User: The target is the co-chaperone DjlA N-terminal domain-containing protein from Ereboglobus.

Target sequence: MPSILQKLIFQKDKTASDGLTQPEREAIVDALHYCMYADSSIALAETKVIADWNETLDWDPNHPFSTYEPRSIAAARQALESMEARMEFILSIVRRMGSEKSSDTLLRLCRKLADSDGKRSDGEWAFIEALSNALATAKK

Starting binder: VSRRFQRALHEVARELMREHPEFRREFRRALRRLGAHHHHDHDDDDDYNFTSSQAFAILFLMYQFMRENGEEERYRPEFRELLRLMQ

This is the structural model for those sequences.
């Protein structure tokens, strides 16, 4: 019966309804936090973008977002402290992005966040450009 | 980015290409994707119009390659000098 075999294949390939793996979701959250803290002010619109995104995600219930969030913020803030830390942070994100589709989602969300208050931050857009270039040079 | 940075970058990139010929293809591809089609009719020298993020992406490629090939400690002084010159 092909339904049983198809169920096993889907179970192995089931990542989430959002089409992302959990490492990809975590990498996206990391990048969004960098964008928030690269601008010296945090706007309510930026917080809403992250909150709205988390409501649509198929986040792993065994690793709640509230547990992950403070570690992600700490990592993003550390990446703002030096060029070498920023490089390691971007490398970690790129390694977790397993497809062109997930990379496009990441960049779209970062750009949406950077535009959310109508004010351009040089730090946010420099990060987004560096991340876009790093994803392109790491092409799978 | 300064002419001094660009010269230092090409020196390290050239050594990586000598040691690892496959890096040349990756470096050329990266330059093309970063917009190496900007037309400055100069003798391959210091007229590249790199933004800071483009320079960072080239350094990222080199760093990633060094880590993948176990070369990061060998090139650490040169790599740190490149980061200093870029700032």
């Amino acid at each position: 019966m092909p339904s049983i075999l198809q169920k096993l294949i889907f179970q192995k390939d089931k990542t989430a309804s959002d089409g992302l793996t959990q490492p990809e979701r975590e990498a996206i959250v990391d990048a969004l936090h960098y964008c928030m803290y690269a601008d010296s002010s945090i706007a309510l619109a930026e917080t809403k973008v992250i909150a709205d995104w988390n409501e649509t995600l198929d986040w792993d219930p065994n690793h709640p977002f509230s547990t992950y969030e403070p570690r992600s913020i700490a990592a993003a803030r550390q990446a703002l402290e030096s060029m070498e830390a920023r490089m390691e942070f971007i490398l970690s994100i790129v390694r977790r992005m397993g497809s062109e589709k997930s990379s496009d989602t990441l960049l779209r969300l970062c750009r949406k966040l950077a535009d959310s208050d109508g004010k351009r931050s040089d730090g946010e857009w420099a990060f987004i450009e560096a991340l876009s270039n790093a994803l392109a040079t790491a092409k799978k | 980015v300064s002419r001094r940075f660009q010269r230092a970058l090409h020196e390290v990139a050239r050594e990586l290409m000598r040691e690892h010929p496959e890096f040349r293809r990756e470096f050329r591809r990266a330059l093309r994707r970063l917009g190496a089609h900007h037309h400055h009719d100069h003798d391959d020298d210091d007229d590249y119009n790199f933004t800071s993020s483009q320079a960072f992406a080239i350094l990222f490629l080199m760093y990633q390659f060094m880590r993948e090939n176990g070369e990061e400690e060998r090139y650490r002084p040169e790599f740190r000098e490149l980061l200093r010159l870029m700032q």

Expert: Every structure and outcome here is a computed prediction, unconfirmed by experiment.

User: The binder's Ala57 rests against target Asn133. With alanine 57 to serine, is a firmer hold predicted?

Expert: Yes, firmer. The added hydroxyl hydrogen-bonds to that asparagine, which likely explains the gain. This candidate becomes the parent sequence.

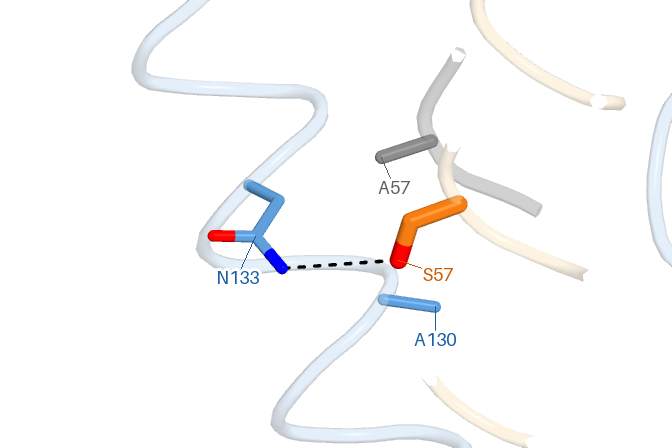
Alanine 57 to serine beside target Ala130 and Asn133, with the old side chain gray, the new orange and the target blue. Each close-up shows one of several predicted models, with close polar atoms joined by dashes; the description keeps to bonds found in a majority of the models.

User: Binder Glu26 grazes target Thr137, and binder Arg80 grazes target Glu84. Suppose we make glutamate 26 to arginine and arginine 80 to glutamate. Is predicted binding poorer?

Expert: No, better, and both are kept. Position 26 still only grazes the threonine and position 80 has no lasting contact, so the contacts explain little and neither mutation can be singled out.

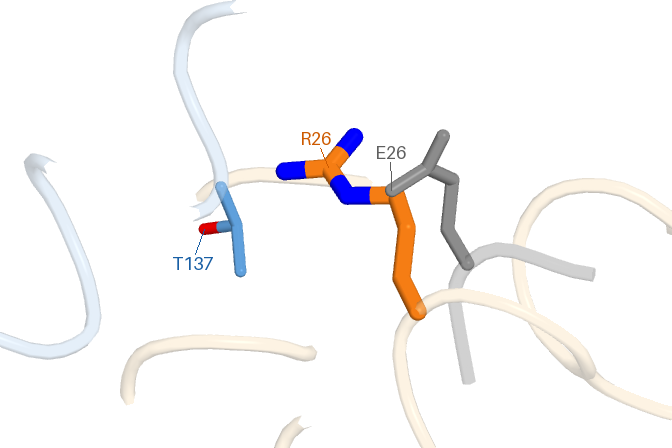
Glutamate 26 to arginine near target Thr137.

User: Binder Leu83 touches the target's Met83. What is expected from leucine 83 to methionine?

Expert: Probably improved binding. The longer, flexible side chain also reaches target Glu84 and Met87, apparently covering this largely nonpolar patch better. It joins the parent sequence.

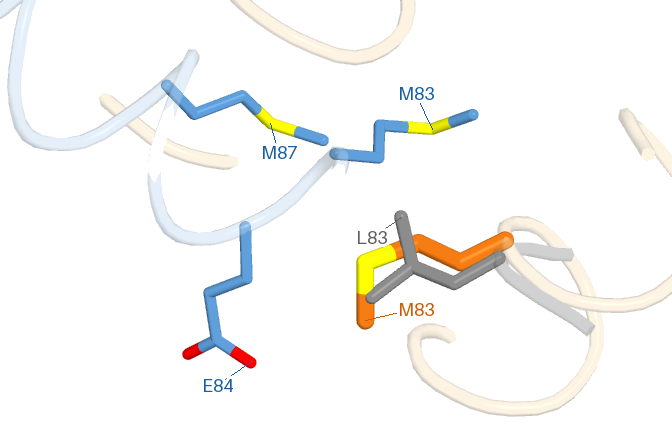
Leucine 83 to methionine with target Met83, Glu84 and Met87.

User: Binder Arg26, Leu59 and Met86 meet target Thr137, Met87 and Met83 respectively. Are arginine 26 to lysine, leucine 59 to glutamine and methionine 86 to leucine favourable together?

Expert: No, they are predicted to be strongly unfavourable. The lysine loses the threonine, while the other two keep their partners. A polar glutamine against methionine may be costly, but its effect isn't isolated.

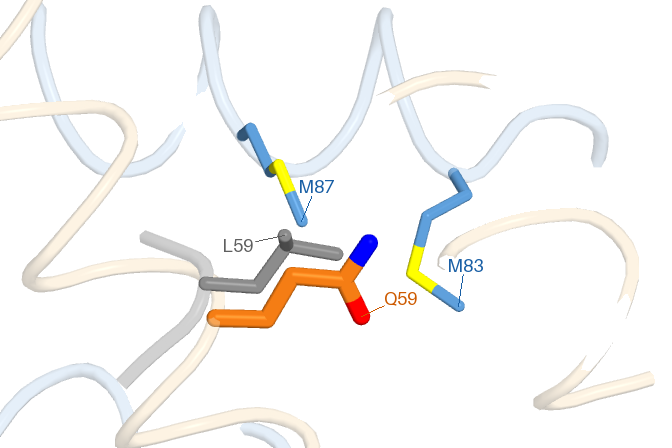
Leucine 59 to glutamine near target Met83 and Met87.

User: Binder Glu22 has no lasting target contact. Does glutamate 22 to aspartate hurt?

Expert: No, it's predicted to be essentially neutral. The aspartate keeps the charge and also stays clear of the target. The parent sequence stands.

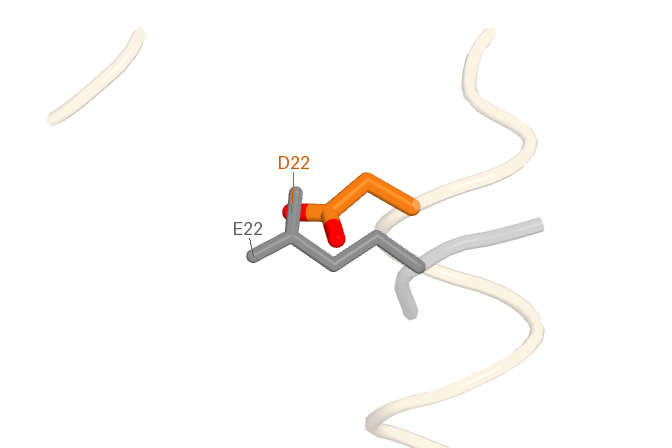
Glutamate 22 to aspartate, with no target residue close enough to draw.

User: Binder Met83 lies against target Met83, Glu84 and Met87. Does methionine 83 to glutamine do anything?

Expert: Yes, it weakens predicted binding. Only the contact with target Met83 remains. Glutamine is similar in length, but its polar amide probably suits this greasy patch poorly.

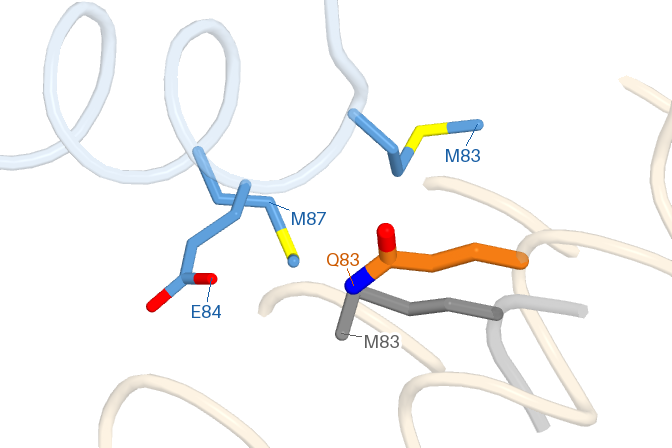
Methionine 83 to glutamine with target Met83, Glu84 and Met87.

User: Binder Arg33 hydrogen-bonds to target Ser132 and Asn133 and leans on Ala136. Would arginine 33 to serine give a firmer hold?

Expert: No, the modelled hold is about as before, so it isn't kept. The serine only brushes target Ala136 and Thr137. New contacts nearby may compensate, including a hydrogen bond from binder Ser53 to target Asn133.

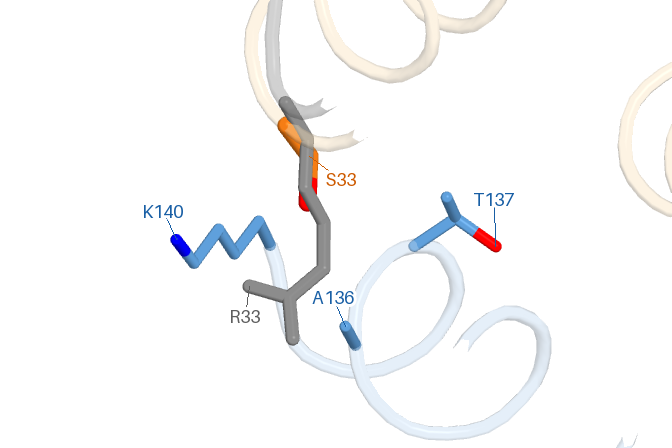
Arginine 33 to serine near target Ala136, Thr137 and Lys140, with the old binder laid onto the new pose.

User: Binder Arg67 forms a salt bridge with target Glu88, touches Leu91 and sits near the like-charged Arg95. Binder Met83 covers its patch as before. Suppose we make arginine 67 to tyrosine and methionine 83 to valine. Is binding poorer?

Expert: Yes, much poorer in the prediction. The tyrosine touches target Leu91 and hydrogen-bonds to Arg95 but gives up the salt bridge, and the short valine reaches only target Met83. Either loss could matter.

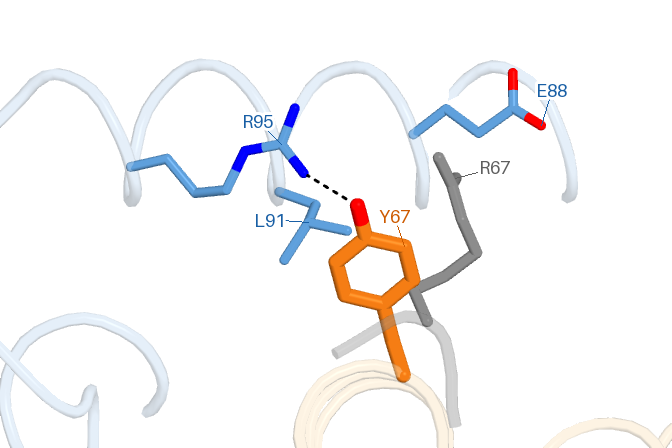
Arginine 67 to tyrosine with target Glu88, Leu91 and Arg95.

User: Binder Ala30 just brushes target Thr137. What is expected from alanine 30 to aspartate?

Expert: Probably diminished binding. The aspartate still only brushes it, and binder Arg33 comes away from target Ala136. A charge with no partner may be unwelcome here.

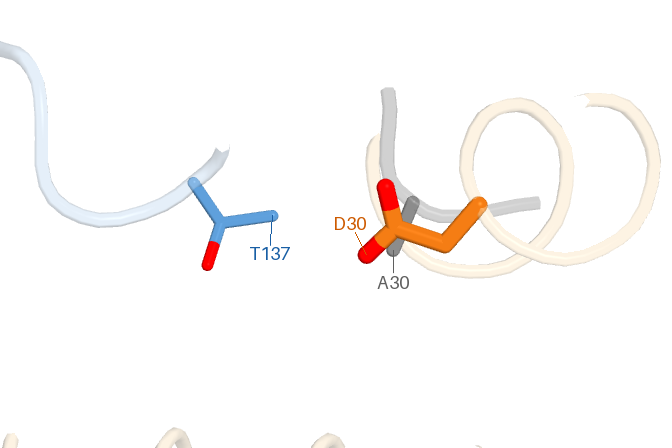
Alanine 30 to aspartate near target Thr137.

User: Binder Phe56 contacts target Met83, Arg86, Met87, Ile90 and Ala130. Binder Phe60 contacts target Met87, Ile90, Leu91 and Ala134, and binder Arg76 pairs with target Glu84. Are phenylalanine 56 to methionine, phenylalanine 60 to tyrosine and arginine 76 to leucine favourable?

Expert: No, predicted binding falls sharply, and the binder can't be placed reliably. Altering the hydrophobic core while removing a salt bridge may be too much, though no single mutation can be blamed.

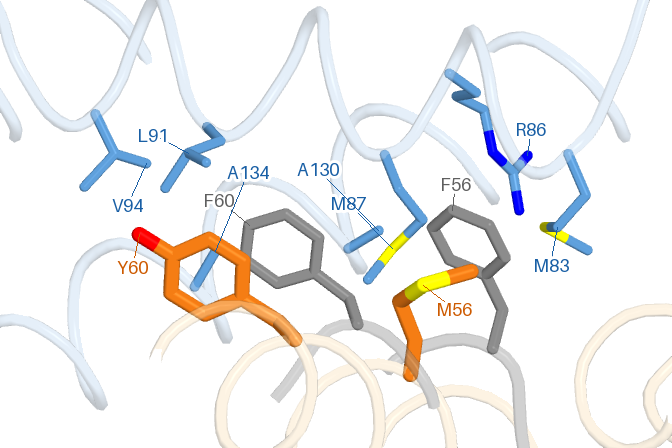
Phenylalanine 56 to methionine and phenylalanine 60 to tyrosine among target residues including Met87, Leu91 and Ala130.

User: Binder Ser53 hydrogen-bonds to target Glu129. Does serine 53 to aspartate hurt?

Expert: No, it's essentially neutral in the prediction and isn't kept. The aspartate rests on target Ala126 instead, suggesting that the hydrogen bond is dispensable.

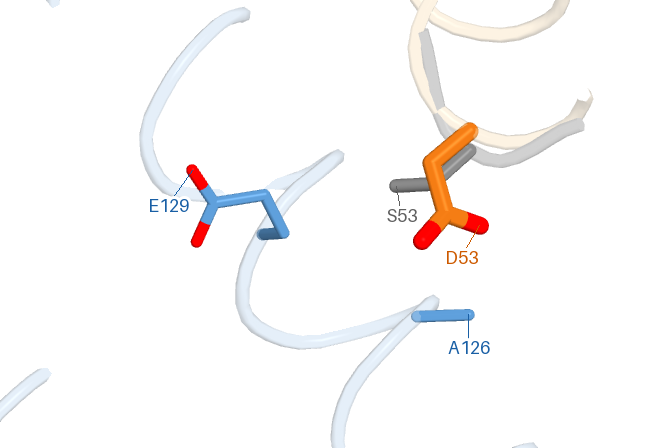
Serine 53 to aspartate with target Ala126 and Glu129.

User: Back at binder Met83, against target Met83, Glu84 and Met87, does methionine 83 to tyrosine do anything?

Expert: Not really, it's predicted to be neutral, so methionine stays. The ring misses target Met87 but keeps the other two contacts. Its broad, mostly nonpolar face may substitute where glutamine cannot.

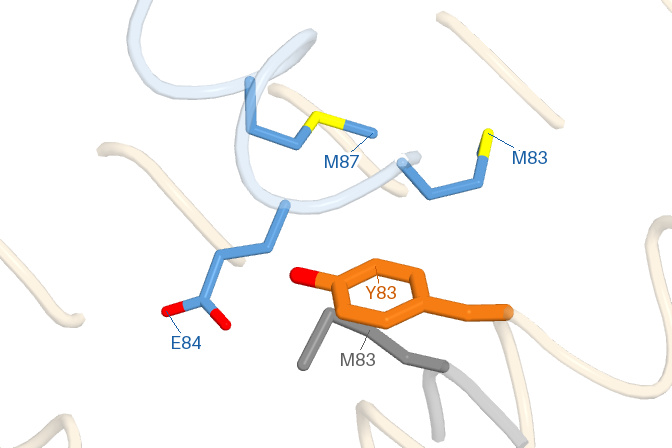
Methionine 83 to tyrosine with target Met83, Glu84 and Met87.

User: Binder Arg67 still pairs with target Glu88 and touches Leu91. Would arginine 67 to histidine hold more firmly?

Expert: No, less firmly by prediction. Histidine keeps only the leucine contact. Being shorter and mostly uncharged, it probably cannot replace the salt bridge.

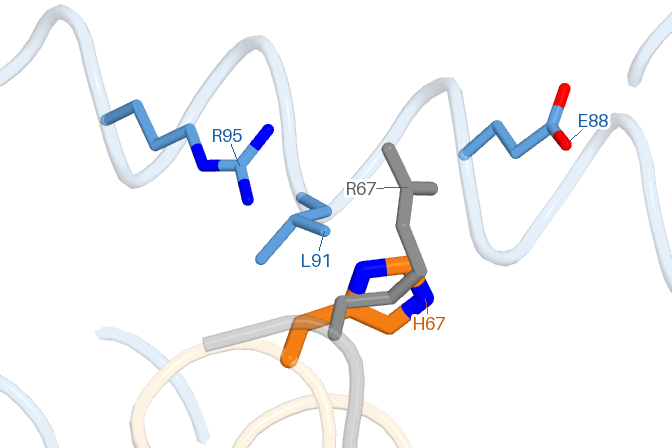
Arginine 67 to histidine with target Glu88, Leu91 and Arg95.

User: Binder Ala30 and Leu61 graze target Thr137, and binder Met83 spans target Met83, Glu84 and Met87. Suppose we make alanine 30 to asparagine, leucine 61 to histidine and methionine 83 to valine. Is binding poorer?

Expert: Yes, it's predicted to be poorer. The asparagine and histidine make only glancing contacts, and valine again reaches only target Met83. That lost coverage is a plausible cause, but it isn't isolated.

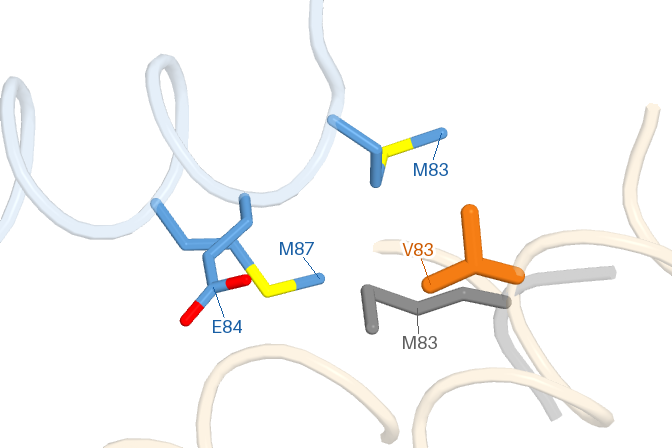
Methionine 83 to valine with target Met83, Glu84 and Met87.

User: What is expected from arginine 67 to valine, replacing the binder residue that meets target Glu88 and Leu91?

Expert: Probably diminished binding. Valine retains the leucine contact without the salt bridge, and binder Ser57 loses its hydrogen bond to target Asn133. Nonpolar contact alone seems insufficient at position 67.

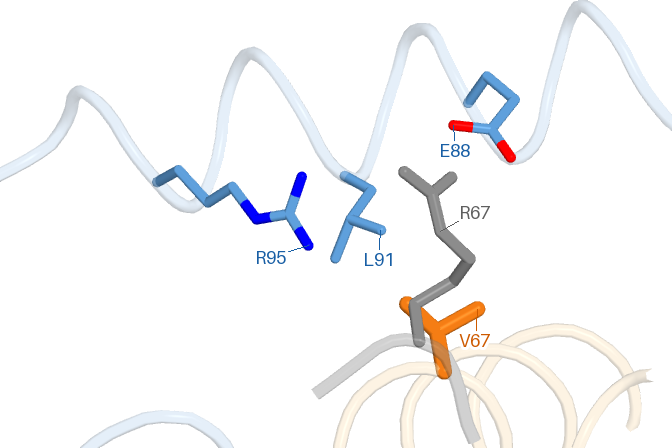
Arginine 67 to valine with target Glu88, Leu91 and Arg95.

User: Binder Leu59 sits against target Met87. Is leucine 59 to tryptophan favourable?

Expert: No, it's strongly unfavourable in the prediction. Tryptophan still touches that methionine, but the binder shifts: its Ser57 leaves target Asn133, and its Arg33 bonds to target Arg120 and Glu129. The ring is probably too bulky for the original fit.

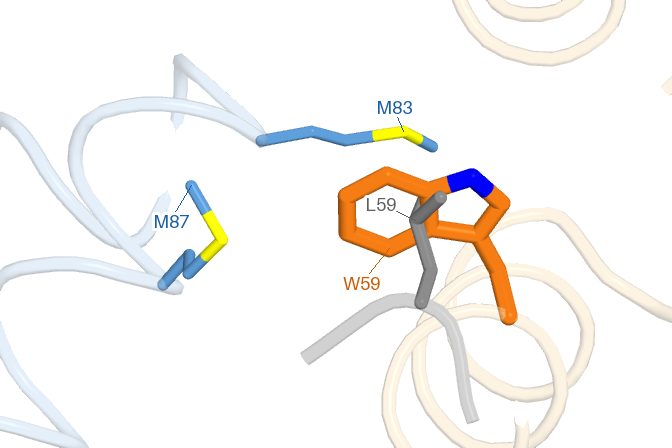
Leucine 59 to tryptophan with target Met83 and Met87.

User: Binder Glu22 is off the interface, binder Phe60 touches target Met87, Ile90, Leu91 and Ala134, and binder Arg67 pairs with target Glu88. Do glutamate 22 to aspartate, phenylalanine 60 to valine and arginine 67 to lysine hurt?

Expert: No, they're predicted to help, and all three enter the parent sequence. The aspartate remains out of contact, valine touches target Met87 and Ile90, and lysine preserves the salt bridge. Binder Tyr63 gains a hydrogen bond to target Glu84 and contact with Leu91, perhaps using the freed space. The aspartate is neutral alone, so the other two likely matter more, though their shares are unknown.

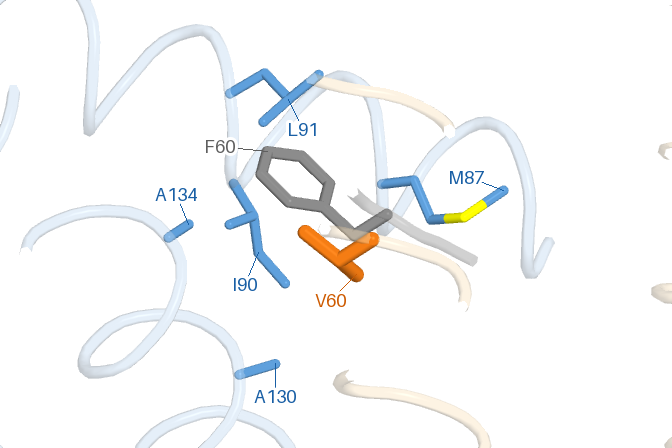
Phenylalanine 60 to valine with target Met87, Ile90, Leu91, Ala130 and Ala134.

User: Binder Ala30 now has no lasting target contact. Does alanine 30 to leucine do anything?

Expert: Yes, it strengthens predicted binding and is kept. Leucine reaches target Asn133, probably burying surface that alanine is too small to cover.

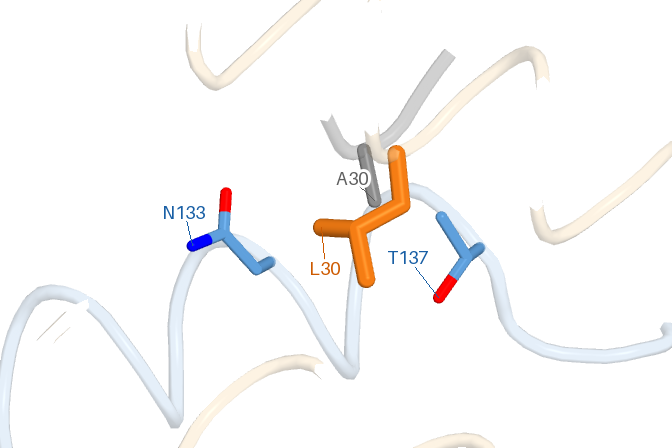
Alanine 30 to leucine with target Asn133 and Thr137.

User: With binder Leu30 against target Asn133, would leucine 30 to asparagine hold more firmly?

Expert: No, the modelled hold is weaker. Asparagine keeps that contact, but binder Ser57 loses its hydrogen bond to target Asn133, and binder Arg26 and Arg29 release target Thr137. As with aspartate, a polar group seems to fit poorly here.

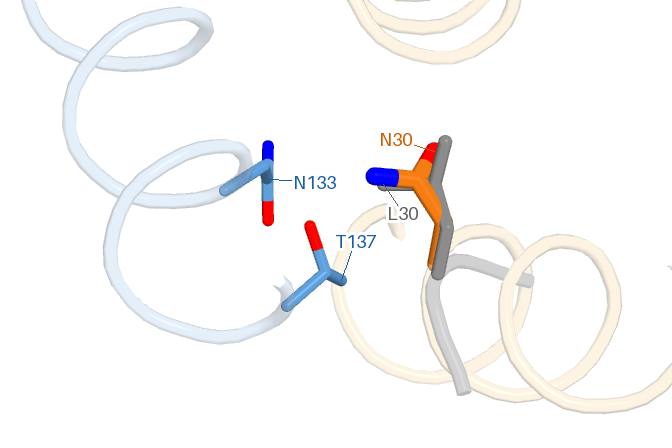
Leucine 30 to asparagine with target Asn133 and Thr137.

User: Which candidate comes out best?

Expert: The one made by alanine 30 to leucine, which is predicted to bind far better than the starting binder and has a confidently modelled interface.

Final sequence: VSRRFQRALHEVARELMREHPDFRRRFRRLLRRLGAHHHHDHDDDDDYNFTSSQAFSILVLMYQFMKENGEEERYRPEFEELMRLMQ

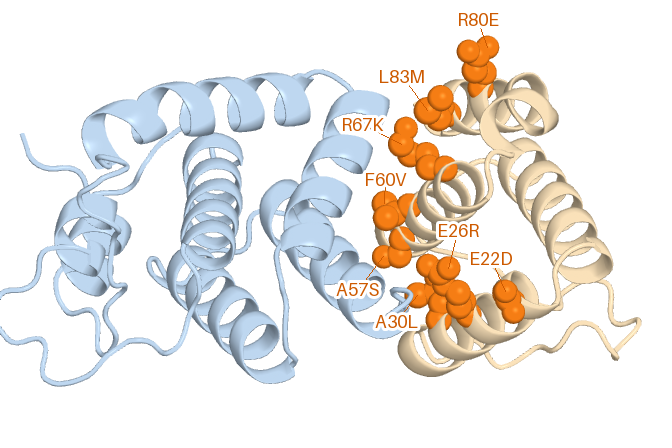
The final complex, with the target pale blue, the binder pale orange and side chains that differ from the start as orange spheres.

User: What does this target want from a binder?

Expert: The predictions favor nonpolar cover for target Met83, Met87 and Ile90, supplied by binder Phe56, Val60, Phe79, Met83 and Met86. Binder position 83 does best with a large, mostly nonpolar side chain, either methionine or tyrosine.

Beside that core, target Glu88 appears to want a long, positive partner at binder position 67. Binder Arg76 pairs with target Glu84, and binder Tyr63 hydrogen-bonds to both glutamates. At target Asn133, the predictions favor a serine hydroxyl at binder position 57 and leucine at 30. Binder positions 22, 33 and 53 tolerate the substitutions tried.

In the binder, they argue against tryptophan at 59, glutamine at 83, aspartate or asparagine at 30, and losing the positive charge at 67.